Interviewer: What is the target?

Designer: ComD, the histidine kinase of the competence regulon in Streptococcus, possibly just one domain of it. The site is a face of beta strands bordered by loops. All structures and binding effects here come from computation, not from laboratory measurement.

Interviewer: The target sequence is: MDQLTNPILASFLSNRIVGTRSAHIDITINISPKFGEVPLSDLDLYQLLQTSDKAVLKHLRPDTKIHSSYLQMDHSQLFVVELPVLTDSVSKDKELNDLVKTLPNVDYRVGFHEGYLIQIIEVFEPGY

The starting design, a 90-residue minibinder, is: MTEEEVIKAAAKEIKALIEKGNPSKEEVISVADKFFRLFRKHRSEESAAIIAFLVDIRNAADNGNFDYDYEKLVKLYKYLEKILKERENQ

The predicted pose of the binder on its target:
Amino acid sequence: MDQLTNPILASFLSNRIVGTRSAHIDITINISPKFGEVPLSDLDLYQLLQTSDKAVLKHLRPDTKIHSSYLQMDHSQLFVVELPVLTDSVSKDKELNDLVKTLPNVDYRVGFHEGYLIQIIEVFEPGY
Amino acid sequence: MTEEEVIKAAAKEIKALIEKGNPSKEEVISVADKFFRLFRKHRSEESAAIIAFLVDIRNAADNGNFDYDYEKLVKLYKYLEKILKERENQ
């Protein structure tokens, strides 16, 4: 299966995981063995990942557990994040939503279930 | 398919996996991937939550932690049934 397209960005993801654990945030990341090339420029991918993390991290409290899954589908790469929030409802993050609107092959959606915020980002191969 | 039709189909197939008692990894993955493709076409908060359940079930199957898949299958089934009951009363 394909490796990540940009080793520098793969290293960035790894460093962010380490950084959240250093701040005593319990993060679990499950990456499919088939997760691979994300069809975005290096700049767009970096901005998407950074902005998506900011959208989640604004909800963090001490001892929060974050569950993340990275999964390849037939024609897309999927990023799912779940964490508990104190609110009774959630909405899309404005900055992330504005960024995604500039990216024609990216879908962003938010869910809410039993006190958990669910953030889903799907990056499609062009033409799909 | 409408979202309600997809939810009904998913409840049926997840229940069948639970009742089998020992479904193979391939059976679990096939069902999870099928319904992921169907639910991605819908925009509700419920569809997003169901996708998260399906992804978690598939990852557990892929990682060989198959024994706890039944808890997640049951949780997903109960959630699907809850949605159907709530919408039936509207």

How do they meet?

Designer: The binder's second and third helices lie against the strands, and the loop between them makes backbone hydrogen bonds to the target's Arg109. Each trial mutates the reference, the best design so far, which is initially this one.

Interviewer: What happens with R40A and S47T?

Designer: The pair is predicted to weaken binding greatly, and no reliable pose emerges. The binder's Arg40, in helix two, forms a salt bridge with the target's Glu122 and rests on its Phe124, contacts alanine could hardly keep. Ser47, in the binder's third helix, only grazes the target's Arg109. Either mutation could be responsible.

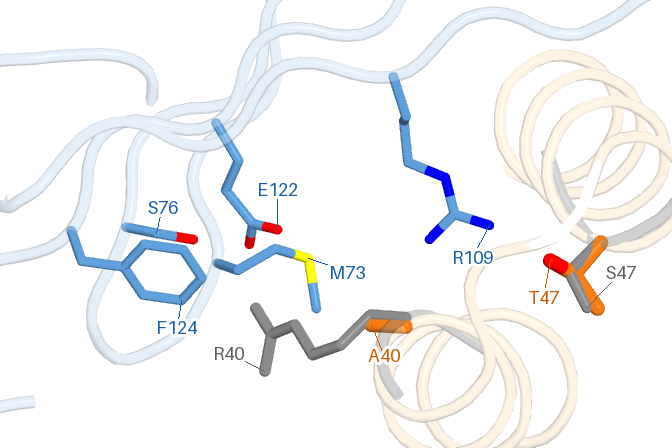
R40A and S47T overlaid on the earlier pose, with old side chains gray, new ones orange, and target residues including Arg109, Glu122 and Phe124 blue. Only one of the repeated predictions is pictured each time, with dashes for its possible hydrogen bonds; the discussion ignores those that don't recur across predictions.

Interviewer: And F39M with N59D?

Designer: Binding is predicted to diminish sharply, again without a trustworthy pose. In the reference, Phe39 of helix two brushes the target's Arg109, and Asn59 of helix three lies against the target's Asn30. With no pose to compare, the cause stays open.

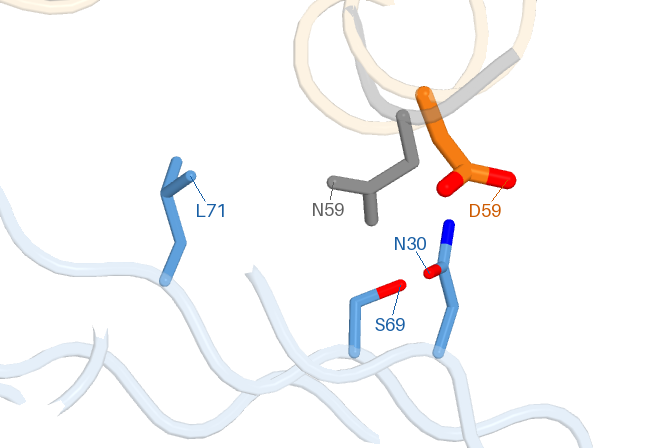
N59D overlaid on the earlier pose, with the target's Asn30, Ser69 and Leu71.

Interviewer: What does A48T do?

Designer: It is predicted to weaken binding severely. Ala48, in helix three, only skims the strands, whereas threonine presses on the target's Arg109, Val110, Gly111 and Ile120. Meanwhile the binder's Glu45 loses contact with the target's Gly111. The branched side chain may fit awkwardly in these surroundings.

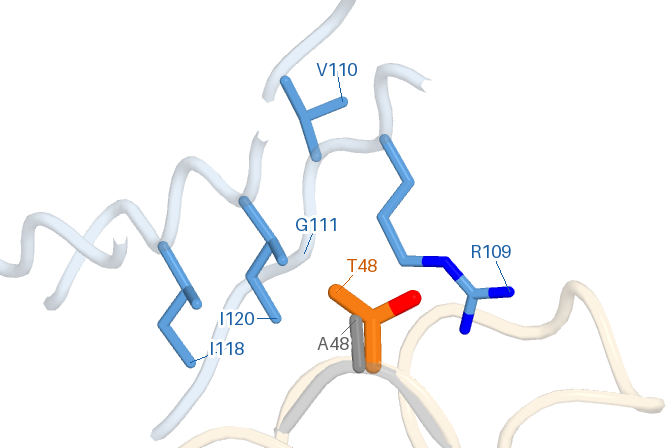
A48T with the target's Arg109, Val110, Gly111 and Ile120.

Interviewer: How about I51Y with N63S?

Designer: Together they are predicted to diminish binding greatly. The binder adopts another pose, and position 51, in helix three, trades the target's Ile120 for its Glu82 and Ile118. Binder position 63 has no lasting contact either way. Tyrosine may be too bulky, though it is not tested alone.

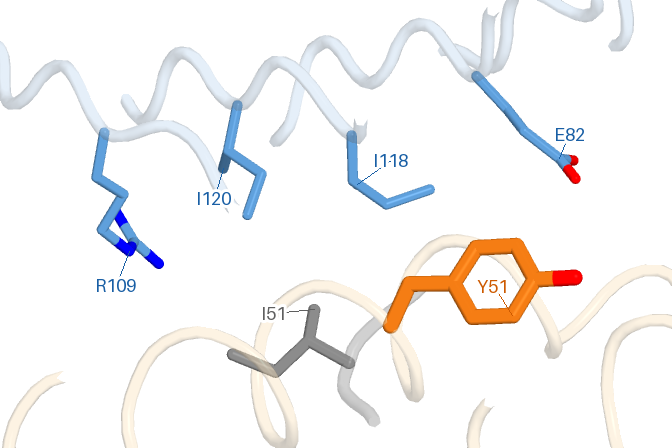
I51Y with the target's Glu82, Ile118 and Ile120.

Interviewer: What if S47A accompanies A48T?

Designer: That combination is predicted to strengthen binding, and it becomes the reference. The binder's Thr48 packs as it does on its own, but now also hydrogen-bonds to the target's Arg109, which Ala47 merely grazes. So S47A turns the threonine design from a loss into a gain, perhaps because alanine favors the helix and helps seat its neighbor. What S47A does without threonine is unknown.

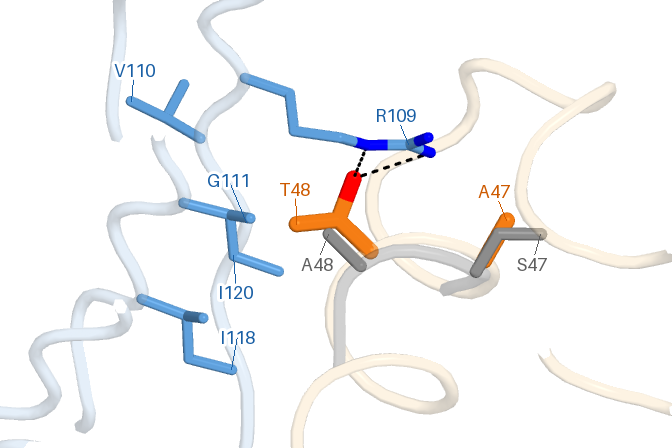
S47A and A48T with the target's Arg109, Val110, Gly111 and Ile120.

Interviewer: What comes of I51V?

Designer: It is predicted to weaken binding. Valine still meets the target's Ile120, but with one carbon fewer it probably fills the space less well. Given the tyrosine result too, a medium-sized aliphatic side chain seems to suit this spot.

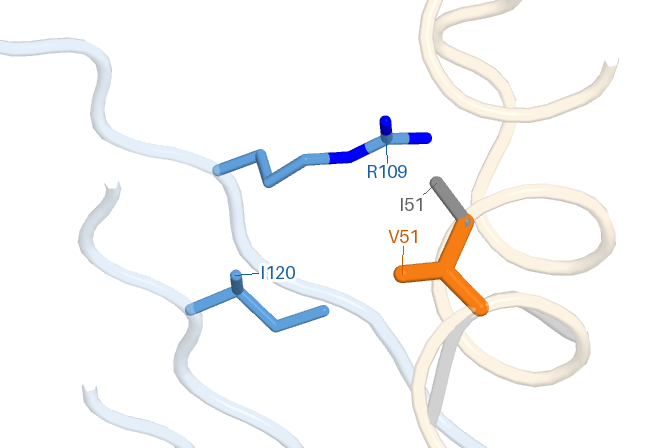
I51V with the target's Arg109 and Ile120.

Interviewer: And F39L with R58F?

Designer: These are predicted to diminish binding markedly. Leucine, like phenylalanine, hardly reaches the target's Arg109. Arg58, in helix three, lies across the target's Leu71 and Met73, while Phe58 keeps only Met73. The binder's Arg43 also loses its hydrogen bond to the target's Tyr108 backbone. Escaping the like charge of the target's Lys34 apparently does not compensate.

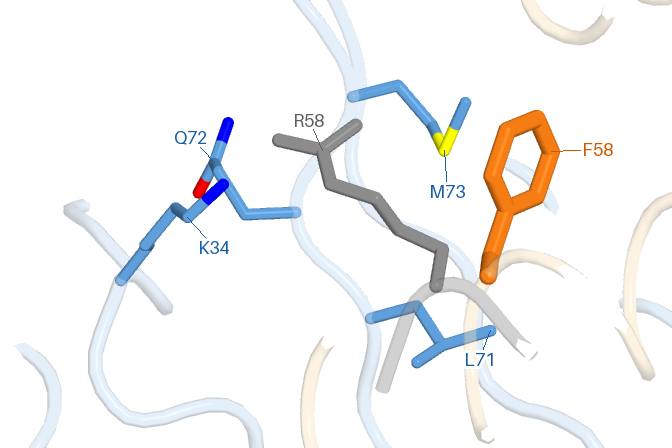
R58F with the target's Lys34, Leu71 and Met73.

Interviewer: What about F36E with R40Y?

Designer: Binding is predicted to weaken drastically. In the reference, Phe36 of helix two covers the target's Met73 and Leu78, and Arg40 forms salt bridges with its Asp74 and Glu122. The variant docks differently, with both new residues against the target's His113. Adding a negative charge and removing a positive one plausibly suits that acidic patch poorly.

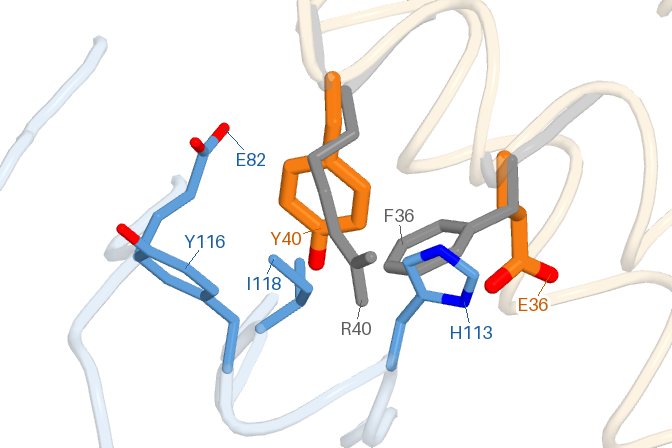
F36E and R40Y with the target's His113 and Tyr116, the old binder overlaid on the new pose.

Interviewer: How do E45K and D62I fare?

Designer: They are predicted to diminish binding substantially. These positions lie at opposite ends of helix three: Glu45 rests on the target's Gly111, while Asp62 hydrogen-bonds to the target's Ser32 and pairs with its Lys34. Neither replacement holds a contact, and the pose shifts, perhaps because both ends lose their anchors.

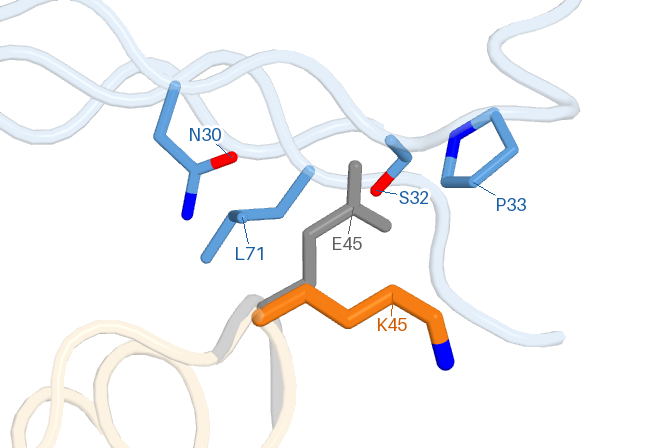
E45K, with the target's Asn30, Ser32, Pro33 and Leu71 drawn and the old binder overlaid on the new pose.

Interviewer: What does F36H do?

Designer: It is predicted to boost binding, so it joins S47A and A48T in the reference. Histidine keeps a ring against the target's Met73 and adds a hydrogen bond to its Glu122, which loses its salt bridge with the binder's Arg40. The binder's Val55 moves off the target's Val80 and onto its Met73 and Leu78. A polar ring seems well matched to this border between greasy and acidic surface.

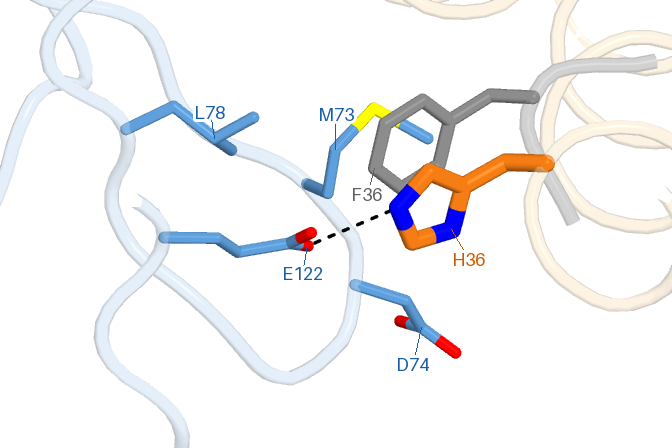
F36H with the target's Met73, Leu78 and Glu122.

Interviewer: And F39Y with N59Y?

Designer: The two are predicted to weaken binding considerably. Binder position 39 still scarcely meets the target's Arg109. Asn59 in this reference hydrogen-bonds to the target's Ser32 and Gln72 backbone, while Tyr59 lies along target residues Asn30 to Ser32 without those bonds. Losing the small amide is a plausible cause, though not an isolated one.

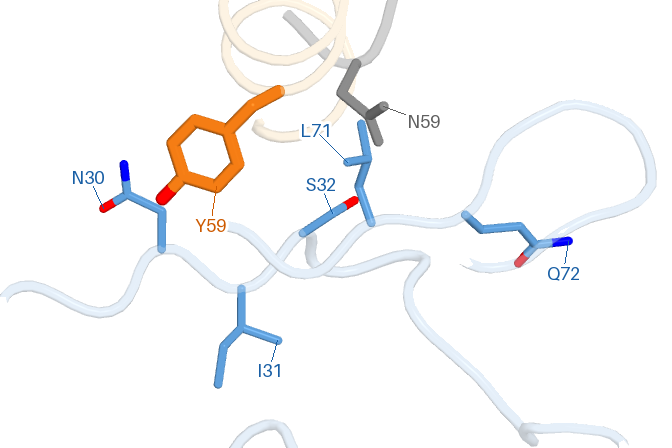
N59Y with the target's Asn30, Ile31, Ser32 and Gln72.

Interviewer: What about F53M?

Designer: It is predicted to leave binding essentially unchanged, so the reference stays. Both side chains lean from helix three onto the target's His113, suggesting that this contact needs no aromatic ring.

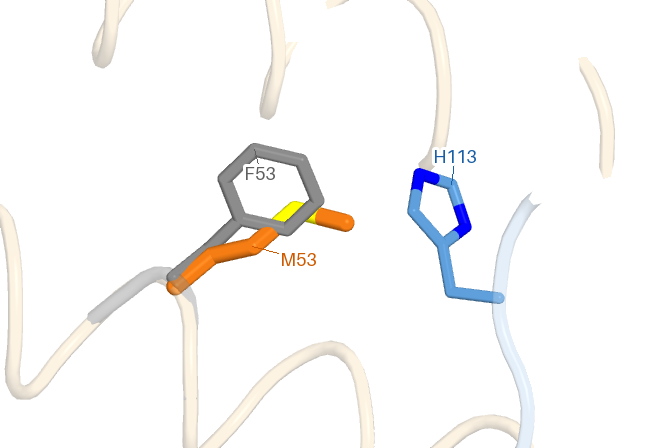
F53M with the target's His113.

Interviewer: How does E45S with T48S turn out?

Designer: It is predicted to diminish binding steeply. The binder's Ser48 keeps the hydrogen bond to the target's Arg109 but, lacking threonine's methyl, stops packing on its Val110, Gly111 and Ile120. The binder's Ser45 exchanges the target's Gly111 for a hydrogen bond to its Phe112 backbone. Hydrogen bonds seem unable to replace the lost packing.

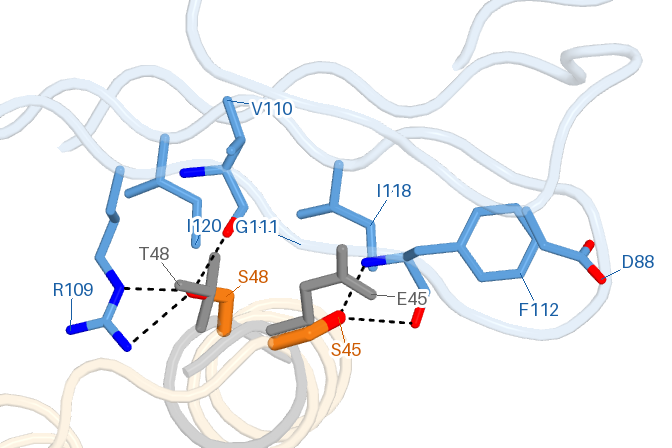
E45S and T48S with the target's Arg109, Gly111, Phe112 and Ile120.

Interviewer: And D33F?

Designer: The mutation is predicted to weaken binding. Asp33, in helix two, sits near the like-charged Asp74 of the target. Phenylalanine removes that repulsion and packs on the target's Met73 and Asp74, and the binder's Arg37 and Arg40 gain salt bridges. But the binder's His36 loses its bond to the target's Glu122, and the binder's Val55 leaves Met73, which may cost more.

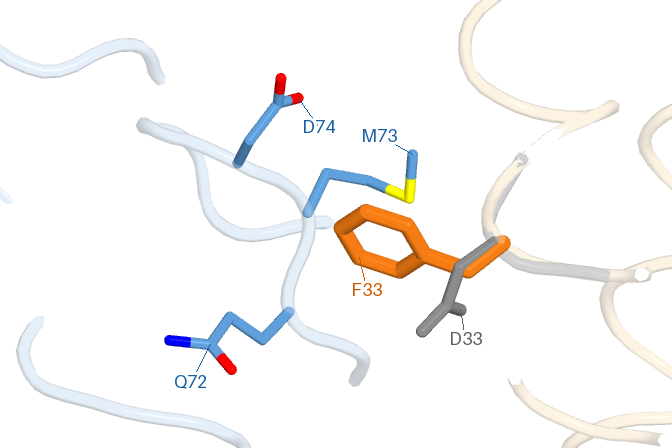
D33F with the target's Met73 and Asp74, the old binder overlaid on the new pose.

Interviewer: What of D33G with E45S?

Designer: Binding is predicted to diminish greatly. Gly33 holds no contact and may loosen its helix, while Ser45 again bonds to the target's Phe112 backbone. New salt bridges form elsewhere, but the binder's His36 and Asn59 lose their hydrogen bonds to the target's Glu122 and Gln72, respectively. Both mutations at 33 disturb His36, which might partly explain both results.

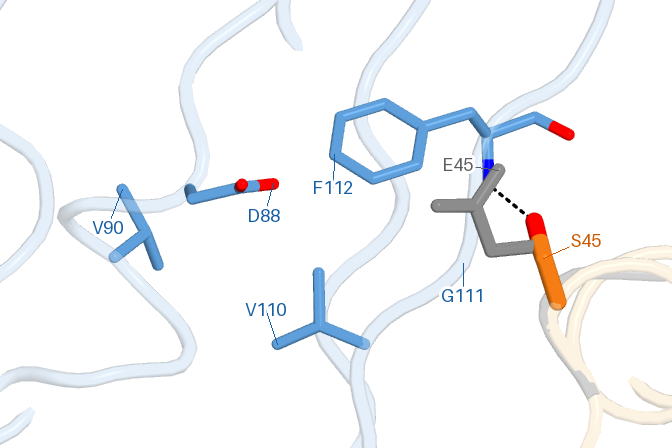
E45S with the target's Val110, Gly111 and Phe112.

Interviewer: And E45P with N63L?

Designer: They are predicted to weaken binding heavily. Proline keeps the contact with the target's Gly111 and adds its Phe112, while leucine rests on the target's Pro33 just as asparagine does. These contacts do not explain the drop.

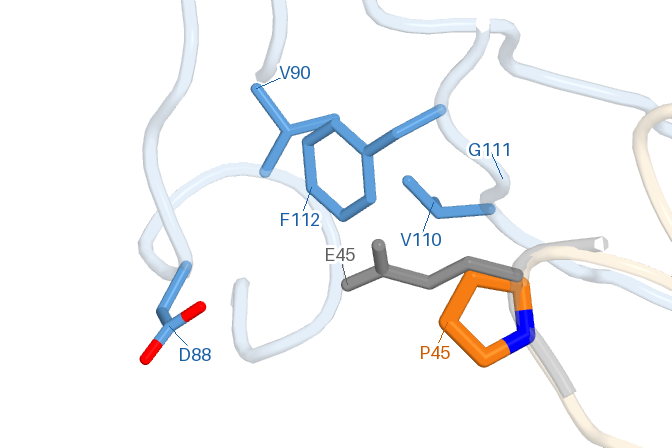
E45P with the target's Val110, Gly111 and Phe112.

Interviewer: What does H42F do?

Designer: It is predicted to make little difference to binding and is not kept. This loop residue bonds to the target's Arg109 through its backbone, which phenylalanine does equally, so the side chain probably matters little.

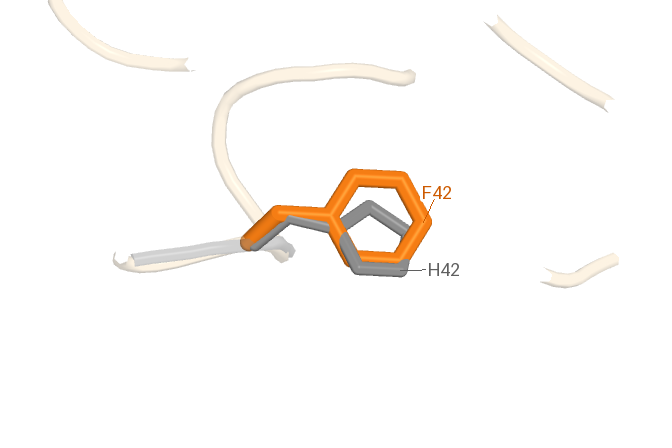
H42F, with no target residue near enough to be drawn.

Interviewer: How about R37F with T48E?

Designer: The pair is predicted to diminish binding sharply. Position 37, in helix two, makes no stable contact before or after. Glu48 gives up threonine's packing and hydrogen bond, only brushing the target's Lys92 and Arg109, and the pose shifts. Despite those positive neighbors, glutamate is probably too long and polar for the pocket.

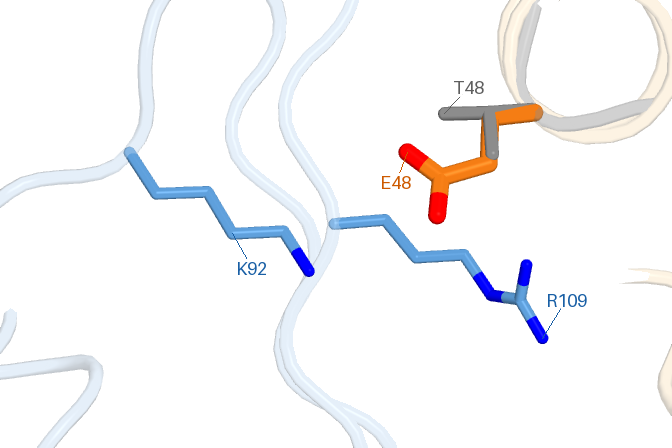
T48E with the target's Lys92 and Arg109, the old binder overlaid on the new pose.

Interviewer: And N59G with N63Y?

Designer: These are predicted to weaken binding greatly. Glycine abandons Asn59's hydrogen bonds and its packing on the target's Leu71 and Gln72. Tyr63, farther along helix three, spreads from the target's Pro33 onto its Ser32 and Leu71, apparently without making up the difference.

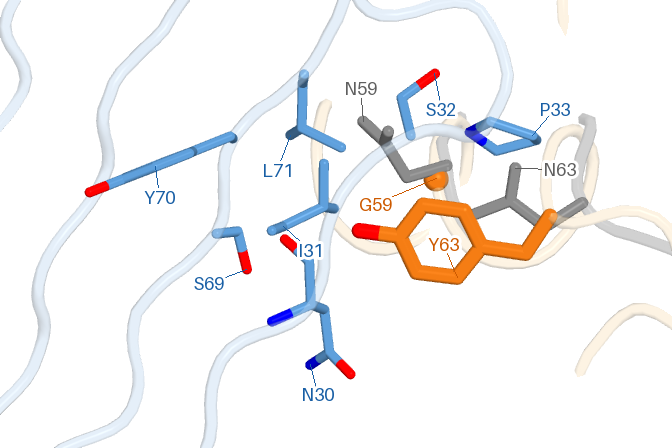
N59G and N63Y with the target's Ser32, Pro33 and Leu71.

Interviewer: Which design comes out best?

Designer: The one carrying F36H, S47A and A48T. It is predicted to bind far more strongly than the start, with a confidently modelled interface. Its sequence is: MTEEEVIKAAAKEIKALIEKGNPSKEEVISVADKFHRLFRKHRSEEATAIIAFLVDIRNAADNGNFDYDYEKLVKLYKYLEKILKERENQ

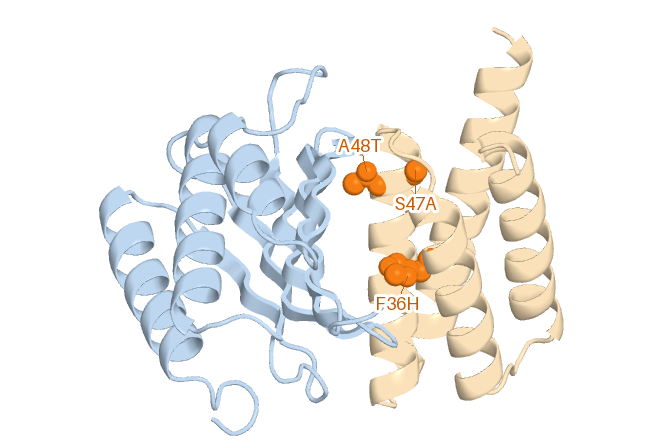
The final complex, with the target pale blue, the binder pale orange, and side chains that differ from the start as orange spheres.

Interviewer: So what does this target want from a binder?

Designer: The predictions favor close packing on the strands with well-placed polar groups. At the center, they favor threonine at binder position 48, against the target's Arg109 to Gly111, provided alanine sits at 47, and isoleucine at 51 against the target's Ile120. They also favor histidine at 36, between the target's Met73 and Glu122, with the binder's Val55 covering the nearby hydrophobic patch.

Around that core, they favor keeping the binder's Arg40, Glu45, Arg58, Asn59 and Asp62, though that evidence comes from paired mutations. Binder positions 42 and 53 tolerate the swaps tried. The predictions argue against serine or glutamate at 48, a smaller or much bulkier residue at 51, and relieving the repulsion at 33 at the expense of His36's hydrogen bond.